# Reading an antibody interface with a DUF1330 protein, change by change

The starting design is an antibody Fv set against a DUF1330 domain-containing protein from Bacteroidota.

Target sequence: MNLKIFLIIIGFINPQEQESFEHYATTMRTLYETVDAKVVDPYPIVQTIKGDEKPDFIMVVEFPNQEAFVKLFSSEAYQKIVPYREKGFKKLDVFVSKK

Starting design: VH: DVQLQESGPSLVKPSQTLSLTCSVTGDSVKSRLMSWIRKFPGNRLEYMGYVLNEDFTNYNPSLKSRISITRDTSKNQYYLDLNSVTTEDTATYYCANGGMEYWGQGTLVTVSA VL: DIVLTQSPATLSVTPGNSVSLSCRASQSVDDDLHWYQQKSHESPRLLIKYANQLFSGIPSRFSGSGSGTDFTLSINSVETEDFGMYFCQQDDLFTITFGGGTKLEIK

Computed backbone of the complex, before any changes:
Amino acid sequence: MNLKIFLIIIGFINPQEQESFEHYATTMRTLYETVDAKVVDPYPIVQTIKGDEKPDFIMVVEFPNQEAFVKLFSSEAYQKIVPYREKGFKKLDVFVSKK
Amino acid sequence: DVQLQESGPSLVKPSQTLSLTCSVTGDSVKSRLMSWIRKFPGNRLEYMGYVLNEDFTNYNPSLKSRISITRDTSKNQYYLDLNSVTTEDTATYYCANGGMEYWGQGTLVTVSA
Amino acid sequence: DIVLTQSPATLSVTPGNSVSLSCRASQSVDDDLHWYQQKSHESPRLLIKYANQLFSGIPSRFSGSGSGTDFTLSINSVETEDFGMYFCQQDDLFTITFGGGTKLEIK
Repeated sequence: MNLKIFLIIIGFINPQEQESFEHYATTMRTLYETVDAKVVDPYPIVQTIKGDEKPDFIMVVEFPNQEAFVKLFSSEAYQKIVPYREKGFKKLDVFVSKK
Repeated sequence: DVQLQESGPSLVKPSQTLSLTCSVTGDSVKSRLMSWIRKFPGNRLEYMGYVLNEDFTNYNPSLKSRISITRDTSKNQYYLDLNSVTTEDTATYYCANGGMEYWGQGTLVTVSA
Repeated sequence: DIVLTQSPATLSVTPGNSVSLSCRASQSVDDDLHWYQQKSHESPRLLIKYANQLFSGIPSRFSGSGSGTDFTLSINSVETEDFGMYFCQQDDLFTITFGGGTKLEIK
């Protein structure tokens, strides 16, 4: 029995590559479903009140276990969209968390 | 099943970079995440870190300024680089799959002047 | 960091007798605790996954129990091939640590 994994994702969208961002985001929703991951809707960031970072959004993805996380991110389907991730984001931070 | 084999130098001088290769054959699903582990004299095991494909890594905090784990998917090989070694890095080095169900045979690396 | 403390450090046993090896975690790891055997000049060999799941090909005289912080590896009727080192290992969200080991030796 494995612990649930929570990814905290902080995105800085590249506004000049909107199509790449949208392709990545849309494909990722499908991929999350294939491993029974649950997505909390993204929260757009409207203002930074302390610190220097100005992300566009934050979201949380709950994976049922470590195996689901590894399966998704090691999949051929994910590898195919990595170029869109690289173009569509100025910066993308992904953290593993737990409750 | 997965078969793993470590290769690289058996003797490295202090301050140099230790570079090892793990060659993998067999079940590609079980080799999606690959780890490096070392065993010190005195039988203490230390998990060094992993790479998931060529994208995600996680390193033991005690090593994070000195360690790099990478993958060449076309060759089905994984690499360990450990910078600025000292005699305290003398150990037998193993690669293992993500579930650590399969381990390489291990390679002894001695750090000595 | 999660610390795994194995006891005893050395366990002497006459073949045919049964033994139990202890692994204690500094905080709960639920059931994400695994057991390995390492004989002289060999690589570690996975025995038990997830506290109590016998790995394929491992003799049924090996078994595991426990959850949370206290775990036990049991060897029923120790055979001469069982002597060597035994390690526990936990995997909590990619934070992986090993216990210090128990040496099982002939009495």

H: and L: mark the binder's heavy and light chains, and unprefixed residues belong to the target. Numbering is sequential along each chain, not by an antibody scheme. All structures and binding effects here are computed, and only experiments could confirm them.

The heavy chain lies along a helical face, where H:Arg32, H:Leu33, H:Leu52 and H:Phe56 together cover Phe69, Val70, Phe73 and Ser74. H:Asn53 hydrogen bonds to the Phe73 backbone, and H:Asp55 pairs with Arg85. In the light chain, L:Asp31 and L:Tyr50 hold Met1 and Asn2, while CDR-L3 reaches Ile5, Gln66, Phe69, Val70 and Lys98. This is the first working design.

## 1. Position L:93

With isoleucine in place of L:Leu93, the variant is predicted to bind worse. The leucine in CDR-L3 packs against Ile5 and Lys98, whereas the variant cannot be placed reliably. Isoleucine is equally hydrophobic but branches closer to the backbone, which may fit poorly in this setting. Leucine stays.

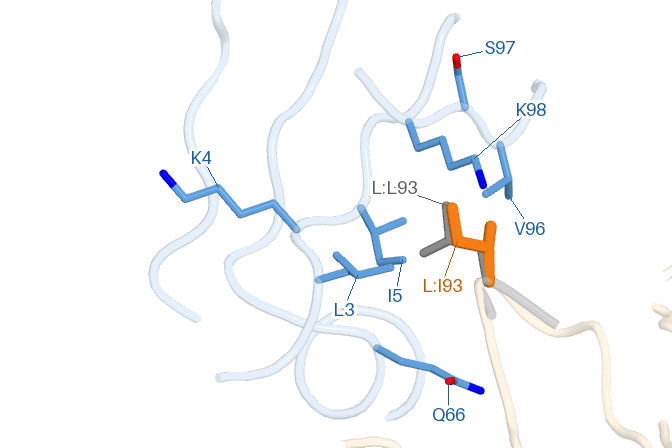
Isoleucine (orange) in place of L:Leu93 (gray), with target residues in blue, including Ile5, Gln66 and Lys98. The close-ups each come from a single predicted structure, whose polar contacts are dashed; some don't hold up in repeat predictions, and the text doesn't count them.

## 2. Positions H:55, L:27 and L:30

This variant has glycine in place of H:Asp55, tyrosine in place of L:Gln27 and leucine in place of L:Asp30. The calculation strongly disfavors it and finds no dependable pose. Glycine cannot keep the salt bridge to Arg85, a plausible cost, since L:Gln27 has no stable contact and L:Asp30 only grazes Leu3. The three effects cannot be separated, and none of the changes is kept.

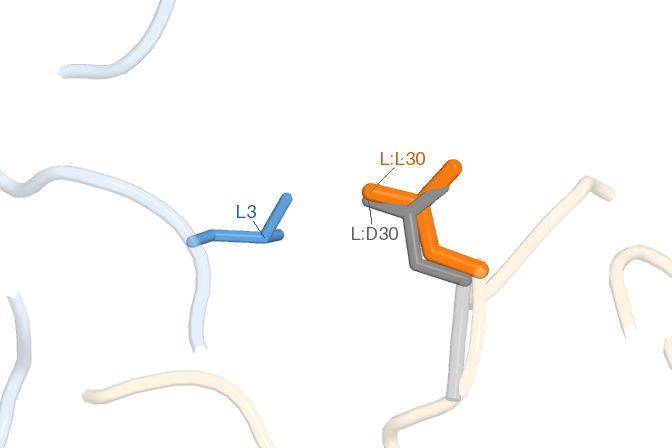
Leucine in place of L:Asp30 near Leu3, with the variant laid onto the earlier pose.

## 3. Positions L:32 and L:92

Threonine goes in place of L:Asp32 and asparagine in place of L:Asp92, and predicted affinity is lower. L:Asp32 only brushes Asn2, but L:Asp92 forms a salt bridge with Lys98. Neutral asparagine gives up that charge pairing, which may help explain why the pose becomes uncertain. Both aspartates remain.

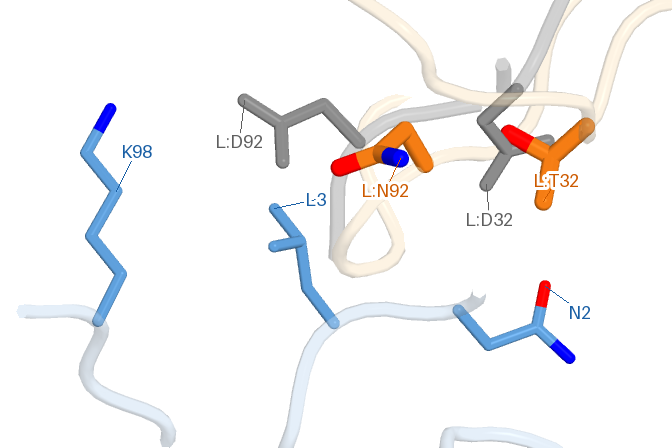
Asparagine in place of L:Asp92 and threonine in place of L:Asp32, with Asn2, Leu3 and Lys98.

## 4. Position H:33

Aspartate in place of H:Leu33 leaves predicted binding about the same. This CDR-H1 side chain trades packing on Val70 for contact with Ser74. H:Arg32 loses Ser74, but H:Ser31 hydrogen bonds to it, H:Leu52 reaches Phe73, and the L:Leu93 backbone bonds to Gln66. These gains appear to offset the losses, and the working design keeps leucine.

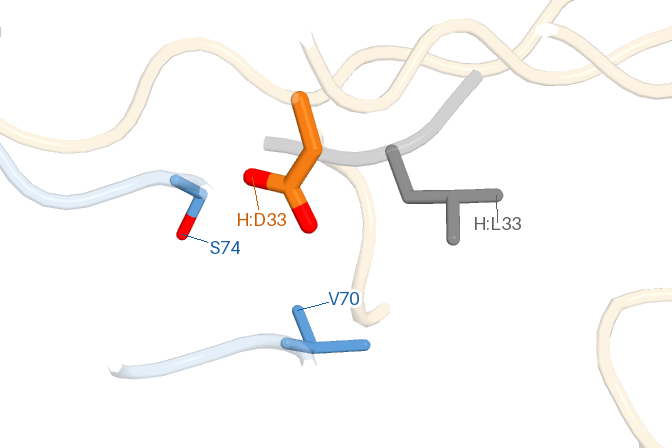
Aspartate in place of H:Leu33, beside Val70 and Ser74.

## 5. Position H:32

The variant with aspartate in place of H:Arg32 is predicted to bind better. Arginine packs on Ser74, whereas the new residue hydrogen bonds to it through a backbone contact, and the pose shifts. H:Ser31 now meets Ser75, H:Leu52 gains Phe73, and framework H:Arg71 bonds to the Ser74 backbone. Meanwhile H:Phe56 loses Phe73 and L:Leu93 loses Ile5.

The shorter side chain may let the heavy chain settle more comfortably around the end of the helix. Removing a positive charge near the target's Lys71 could also help. This becomes the working design.

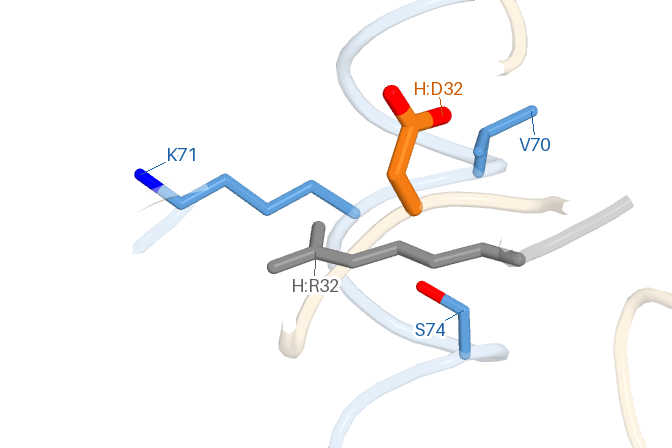
Aspartate in place of H:Arg32, with Val70, Lys71 and Ser74.

## 6. Positions H:33 and L:30

For alanine in place of H:Leu33 with leucine in place of L:Asp30, the predicted effect is strongly negative. No trustworthy pose emerges. Alanine probably falls short of Val70 and offers no polar group in compensation. However, the same L:30 change near Leu3 appears in variant 2, so it may contribute. Both are discarded.

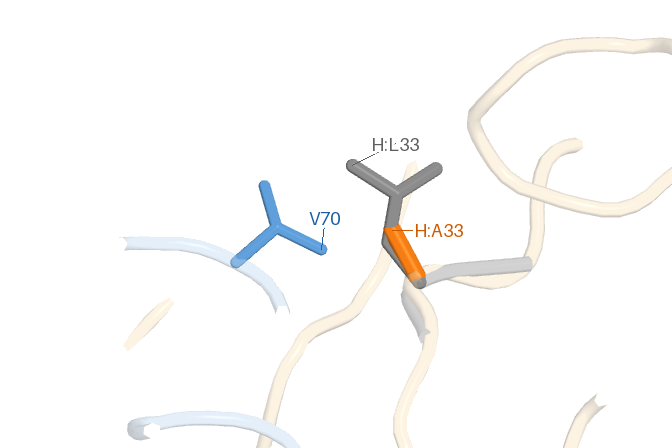
Alanine in place of H:Leu33, next to Val70.

## 7. Positions H:31, H:52 and L:92

Here the changes are tyrosine in place of H:Ser31, glutamate in place of H:Leu52 and lysine in place of L:Asp92. The variant is far inferior by the score, and its placement is unresolved.

Each change has a possible cost. Tyrosine adds bulk where serine sits against Lys71 and Ser75 and makes a backbone hydrogen bond with Ser74. Glutamate brings charge into the largely hydrophobic patch of Phe69, Val70, Phe73 and Ser74. Lysine faces Lys98 with a like charge where there was a salt bridge. None is retained.

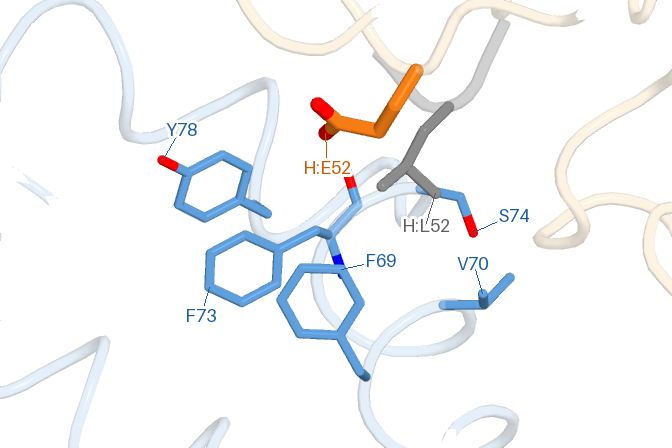
Glutamate in place of H:Leu52, laid onto the earlier pose, with Phe69, Val70, Phe73, Ser74 and Tyr78.

## 8. Position H:32

Histidine in place of H:Asp32 is predicted to bind much worse. The aspartate's backbone hydrogen bond with Ser74 gives way to an uncertain pose. A backbone bond alone does not explain a side-chain preference, but a rigid ring without the negative charge may suit this spot poorly. Aspartate stays.

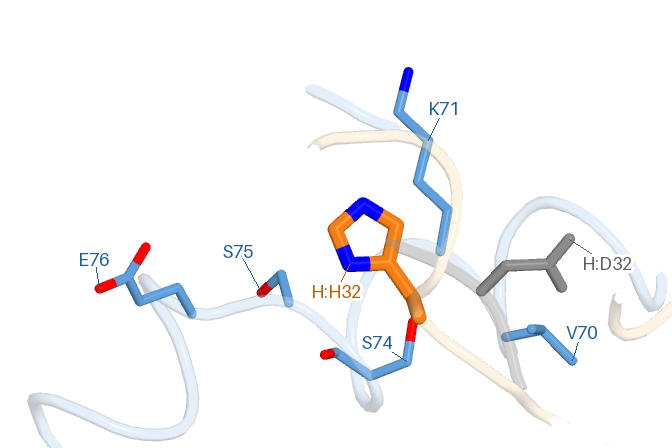
Histidine in place of H:Asp32, laid onto the earlier pose, near Val70, Lys71, Ser74, Ser75 and Glu76.

## 9. Positions H:54 and L:50

With isoleucine in place of H:Glu54 and serine in place of L:Tyr50, predicted affinity is far lower. H:Glu54 has only slight contact with Gln79, while L:Tyr50 packs on Asn2 and hydrogen bonds to Asn2 and Glu67. Serine probably cannot span that distance, although either change could underlie the lack of a reliable pose. The working design is unchanged.

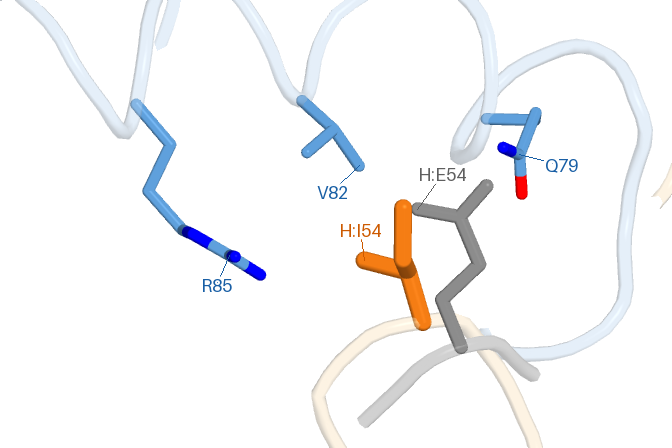
Isoleucine in place of H:Glu54, with Gln79, Val82 and Arg85.

## 10. Position H:56

Valine in place of H:Phe56 is strongly disfavored by the calculation. The phenylalanine in CDR-H2 rests on Phe69, and without it the binder finds no convincing position. Since this is the only change, hydrophobic character alone seems insufficient, and the ring's reach and flat surface probably matter. Phenylalanine remains.

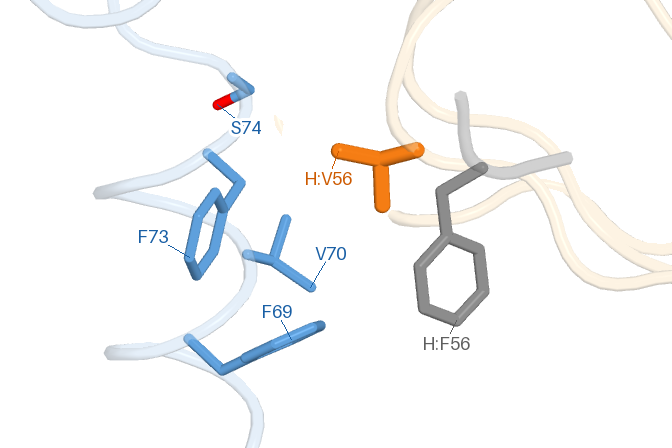
Valine in place of H:Phe56, with Phe69, Val70, Phe73 and Ser74.

## 11. Positions H:56, L:31 and L:91

This variant carries asparagine in place of H:Phe56, glutamate in place of L:Asp31 and serine in place of L:Asp91. It is predicted to bind far worse, with no settled pose. Losing the ring against Phe69 could suffice, judging from variant 10. The longer glutamate may also disturb the packing and backbone hydrogen bond at Met1, while L:Asp91 now only skims Gln66. All three are dropped.

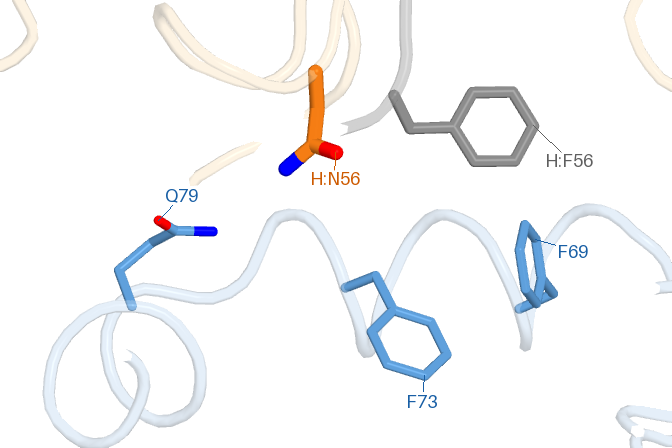
Asparagine in place of H:Phe56, with Phe69, Phe73 and Gln79.

## 12. Positions L:30, L:49 and L:94

The changes are glycine in place of L:Asp30, arginine in place of L:Lys49 and leucine in place of L:Phe94. Their predicted effect is negative. L:Phe94 packs on Val96 and Lys98 in the working design, but none of the new residues holds a steady contact. H:Phe56 also moves from Phe69 to Phe73, and H:Asp55 approaches the like-charged Glu86. Lost ring packing is a plausible cause, though it is not isolated. The variant is set aside.

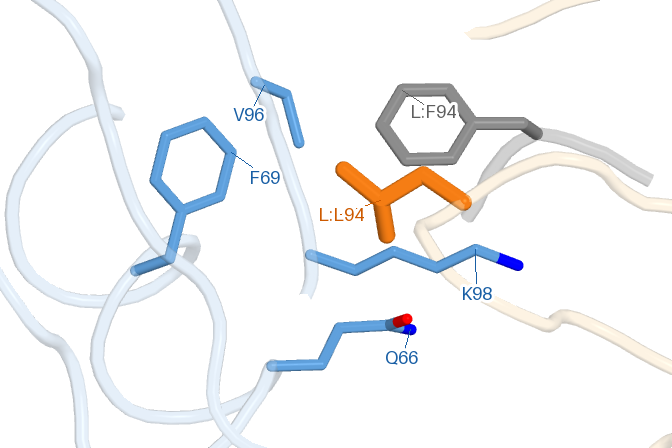
Leucine in place of L:Phe94, with Gln66, Phe69, Val96 and Lys98.

## 13. Position H:33

Predicted affinity is much lower with valine in place of H:Leu33. Leucine's packing on Val70 gives way to an unreliable pose. Aspartate was tolerated in the earlier background, so reduced hydrophobicity is an incomplete explanation. Leucine and aspartate both branch one carbon farther out than valine, which suggests that shape matters. Leucine is retained.

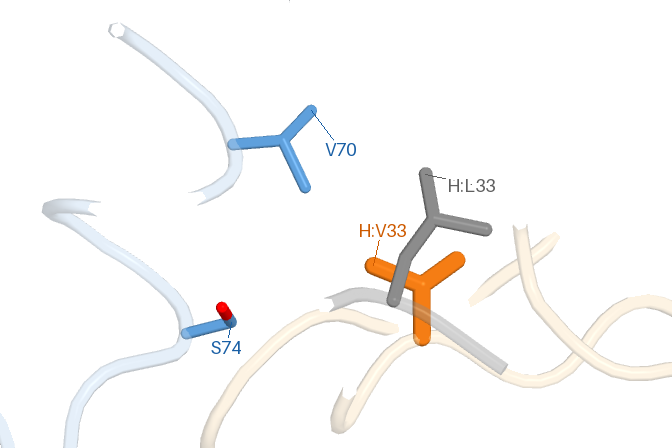
Valine in place of H:Leu33, beside Val70 and Ser74.

## 14. Positions H:33 and L:53

Phenylalanine in place of H:Leu33, together with valine in place of L:Gln53, is far inferior by the score. The ring still packs on Val70, and L:53 has no stable contact before or after. However, H:Asp32 and H:Leu52 lose Ser74, and H:Ser31 loses Ser75. H:Asn53 gains Tyr78, while H:Asp55 packs on Arg85 and nears Glu86. The larger ring may pry the heavy chain off the serines, though it is not tested alone. Neither change is kept.

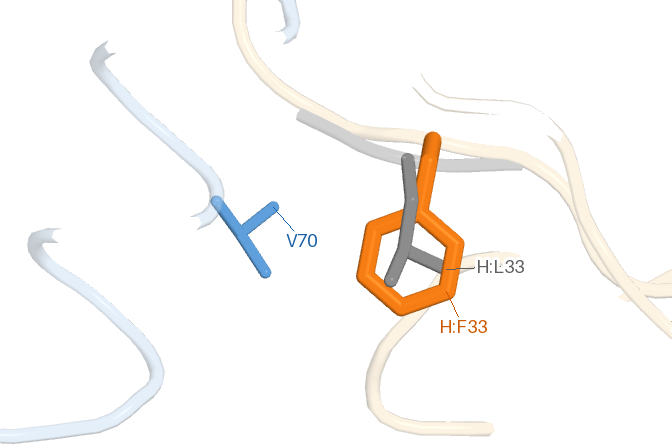
Phenylalanine in place of H:Leu33, against Val70.

## 15. Positions H:30 and H:55

With threonine in place of H:Lys30 and glutamate in place of H:Asp55, the variant is favored by the calculation. Threonine gives up a marginal contact with Ser74, which H:Ser31 now packs against. Glutamate preserves the Arg85 salt bridge, despite lying near the negative Glu86. Its extra length may ease that pairing, or the CDR-H1 adjustment may supply the benefit. Both changes enter the working design.

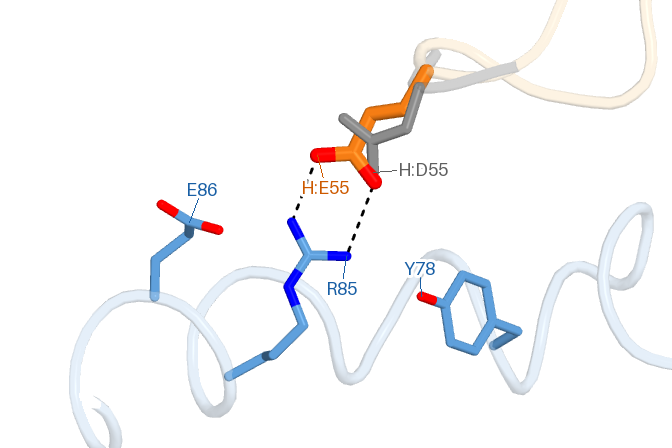
Glutamate in place of H:Asp55, with Tyr78, Arg85 and Glu86.

## 16. Positions L:52, L:93 and L:96

Serine goes in place of L:Asn52, isoleucine in place of L:Leu93 and arginine in place of L:Ile96. The variant is predicted to bind better. L:52 stays clear of the target, and L:Arg96 only grazes Gln66, where isoleucine had no steady contact. L:Ile93 keeps the leucine's backbone hydrogen bond to Gln66 and its packing on Gln66 and Phe69. Elsewhere, H:Thr73 gains Glu76 and H:Ser31 loses its packing on Ser74.

These contacts do not clearly explain the gain. The same L:93 change was disfavored in variant 1, when that position faced Ile5 and Lys98, so its effect may depend on the pose or the accompanying changes. All three are carried forward.

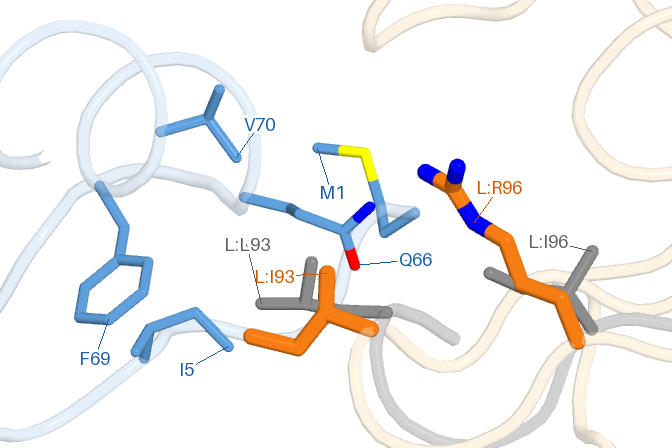
Isoleucine in place of L:Leu93 and arginine in place of L:Ile96, with Met1, Ile5, Gln66, Phe69 and Val70.

## The resulting design

Variant 16 is the best overall, with a confidently modelled interface and much higher predicted affinity than the start. It carries H:Thr30, H:Asp32, H:Glu55, L:Ser52, L:Ile93 and L:Arg96.

Final design: VH: DVQLQESGPSLVKPSQTLSLTCSVTGDSVTSDLMSWIRKFPGNRLEYMGYVLNEEFTNYNPSLKSRISITRDTSKNQYYLDLNSVTTEDTATYYCANGGMEYWGQGTLVTVSA VL: DIVLTQSPATLSVTPGNSVSLSCRASQSVDDDLHWYQQKSHESPRLLIKYASQLFSGIPSRFSGSGSGTDFTLSINSVETEDFGMYFCQQDDIFTRTFGGGTKLEIK

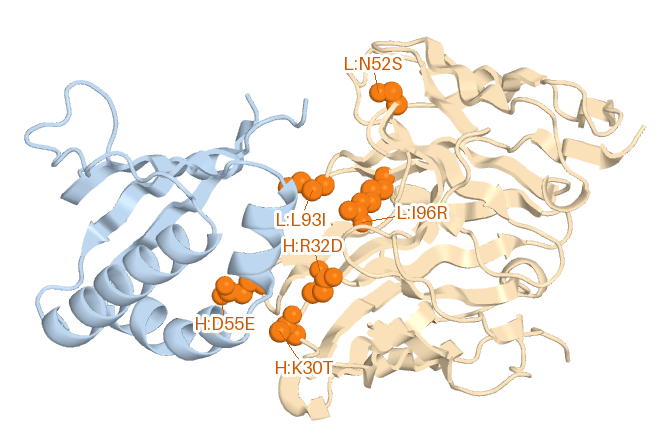
The whole final complex, with the target pale blue, the binder pale orange and the changed side chains as orange spheres.

## What this target wants

The predictions favor hydrophobic cover over Phe69, Val70 and Phe73, supplied by leucines at H:33 and H:52 and an aromatic ring at H:56. L:Ile93 extends that cover toward Gln66, and L:Phe94 rests on Val96. Aspartate is the favored residue tried at H:32, in a pose where H:Ser31, H:Asn53 and H:Arg71 hydrogen bond around Phe73 and Ser74.

At the edges, the models favor acids at H:55 and L:92 facing Arg85 and Lys98, with L:Asp31 and L:Tyr50 holding the N-terminus. The final pose also pairs L:Lys49 with Glu67 and bonds H:Glu54 and H:Thr73 to Gln79.

The clearest changes to avoid, each disfavored alone, are histidine at H:32 and valine at H:33 or H:56. Evidence from combined changes also argues against removing either acid, putting charge at H:52, enlarging H:33, or shrinking L:50 or L:94.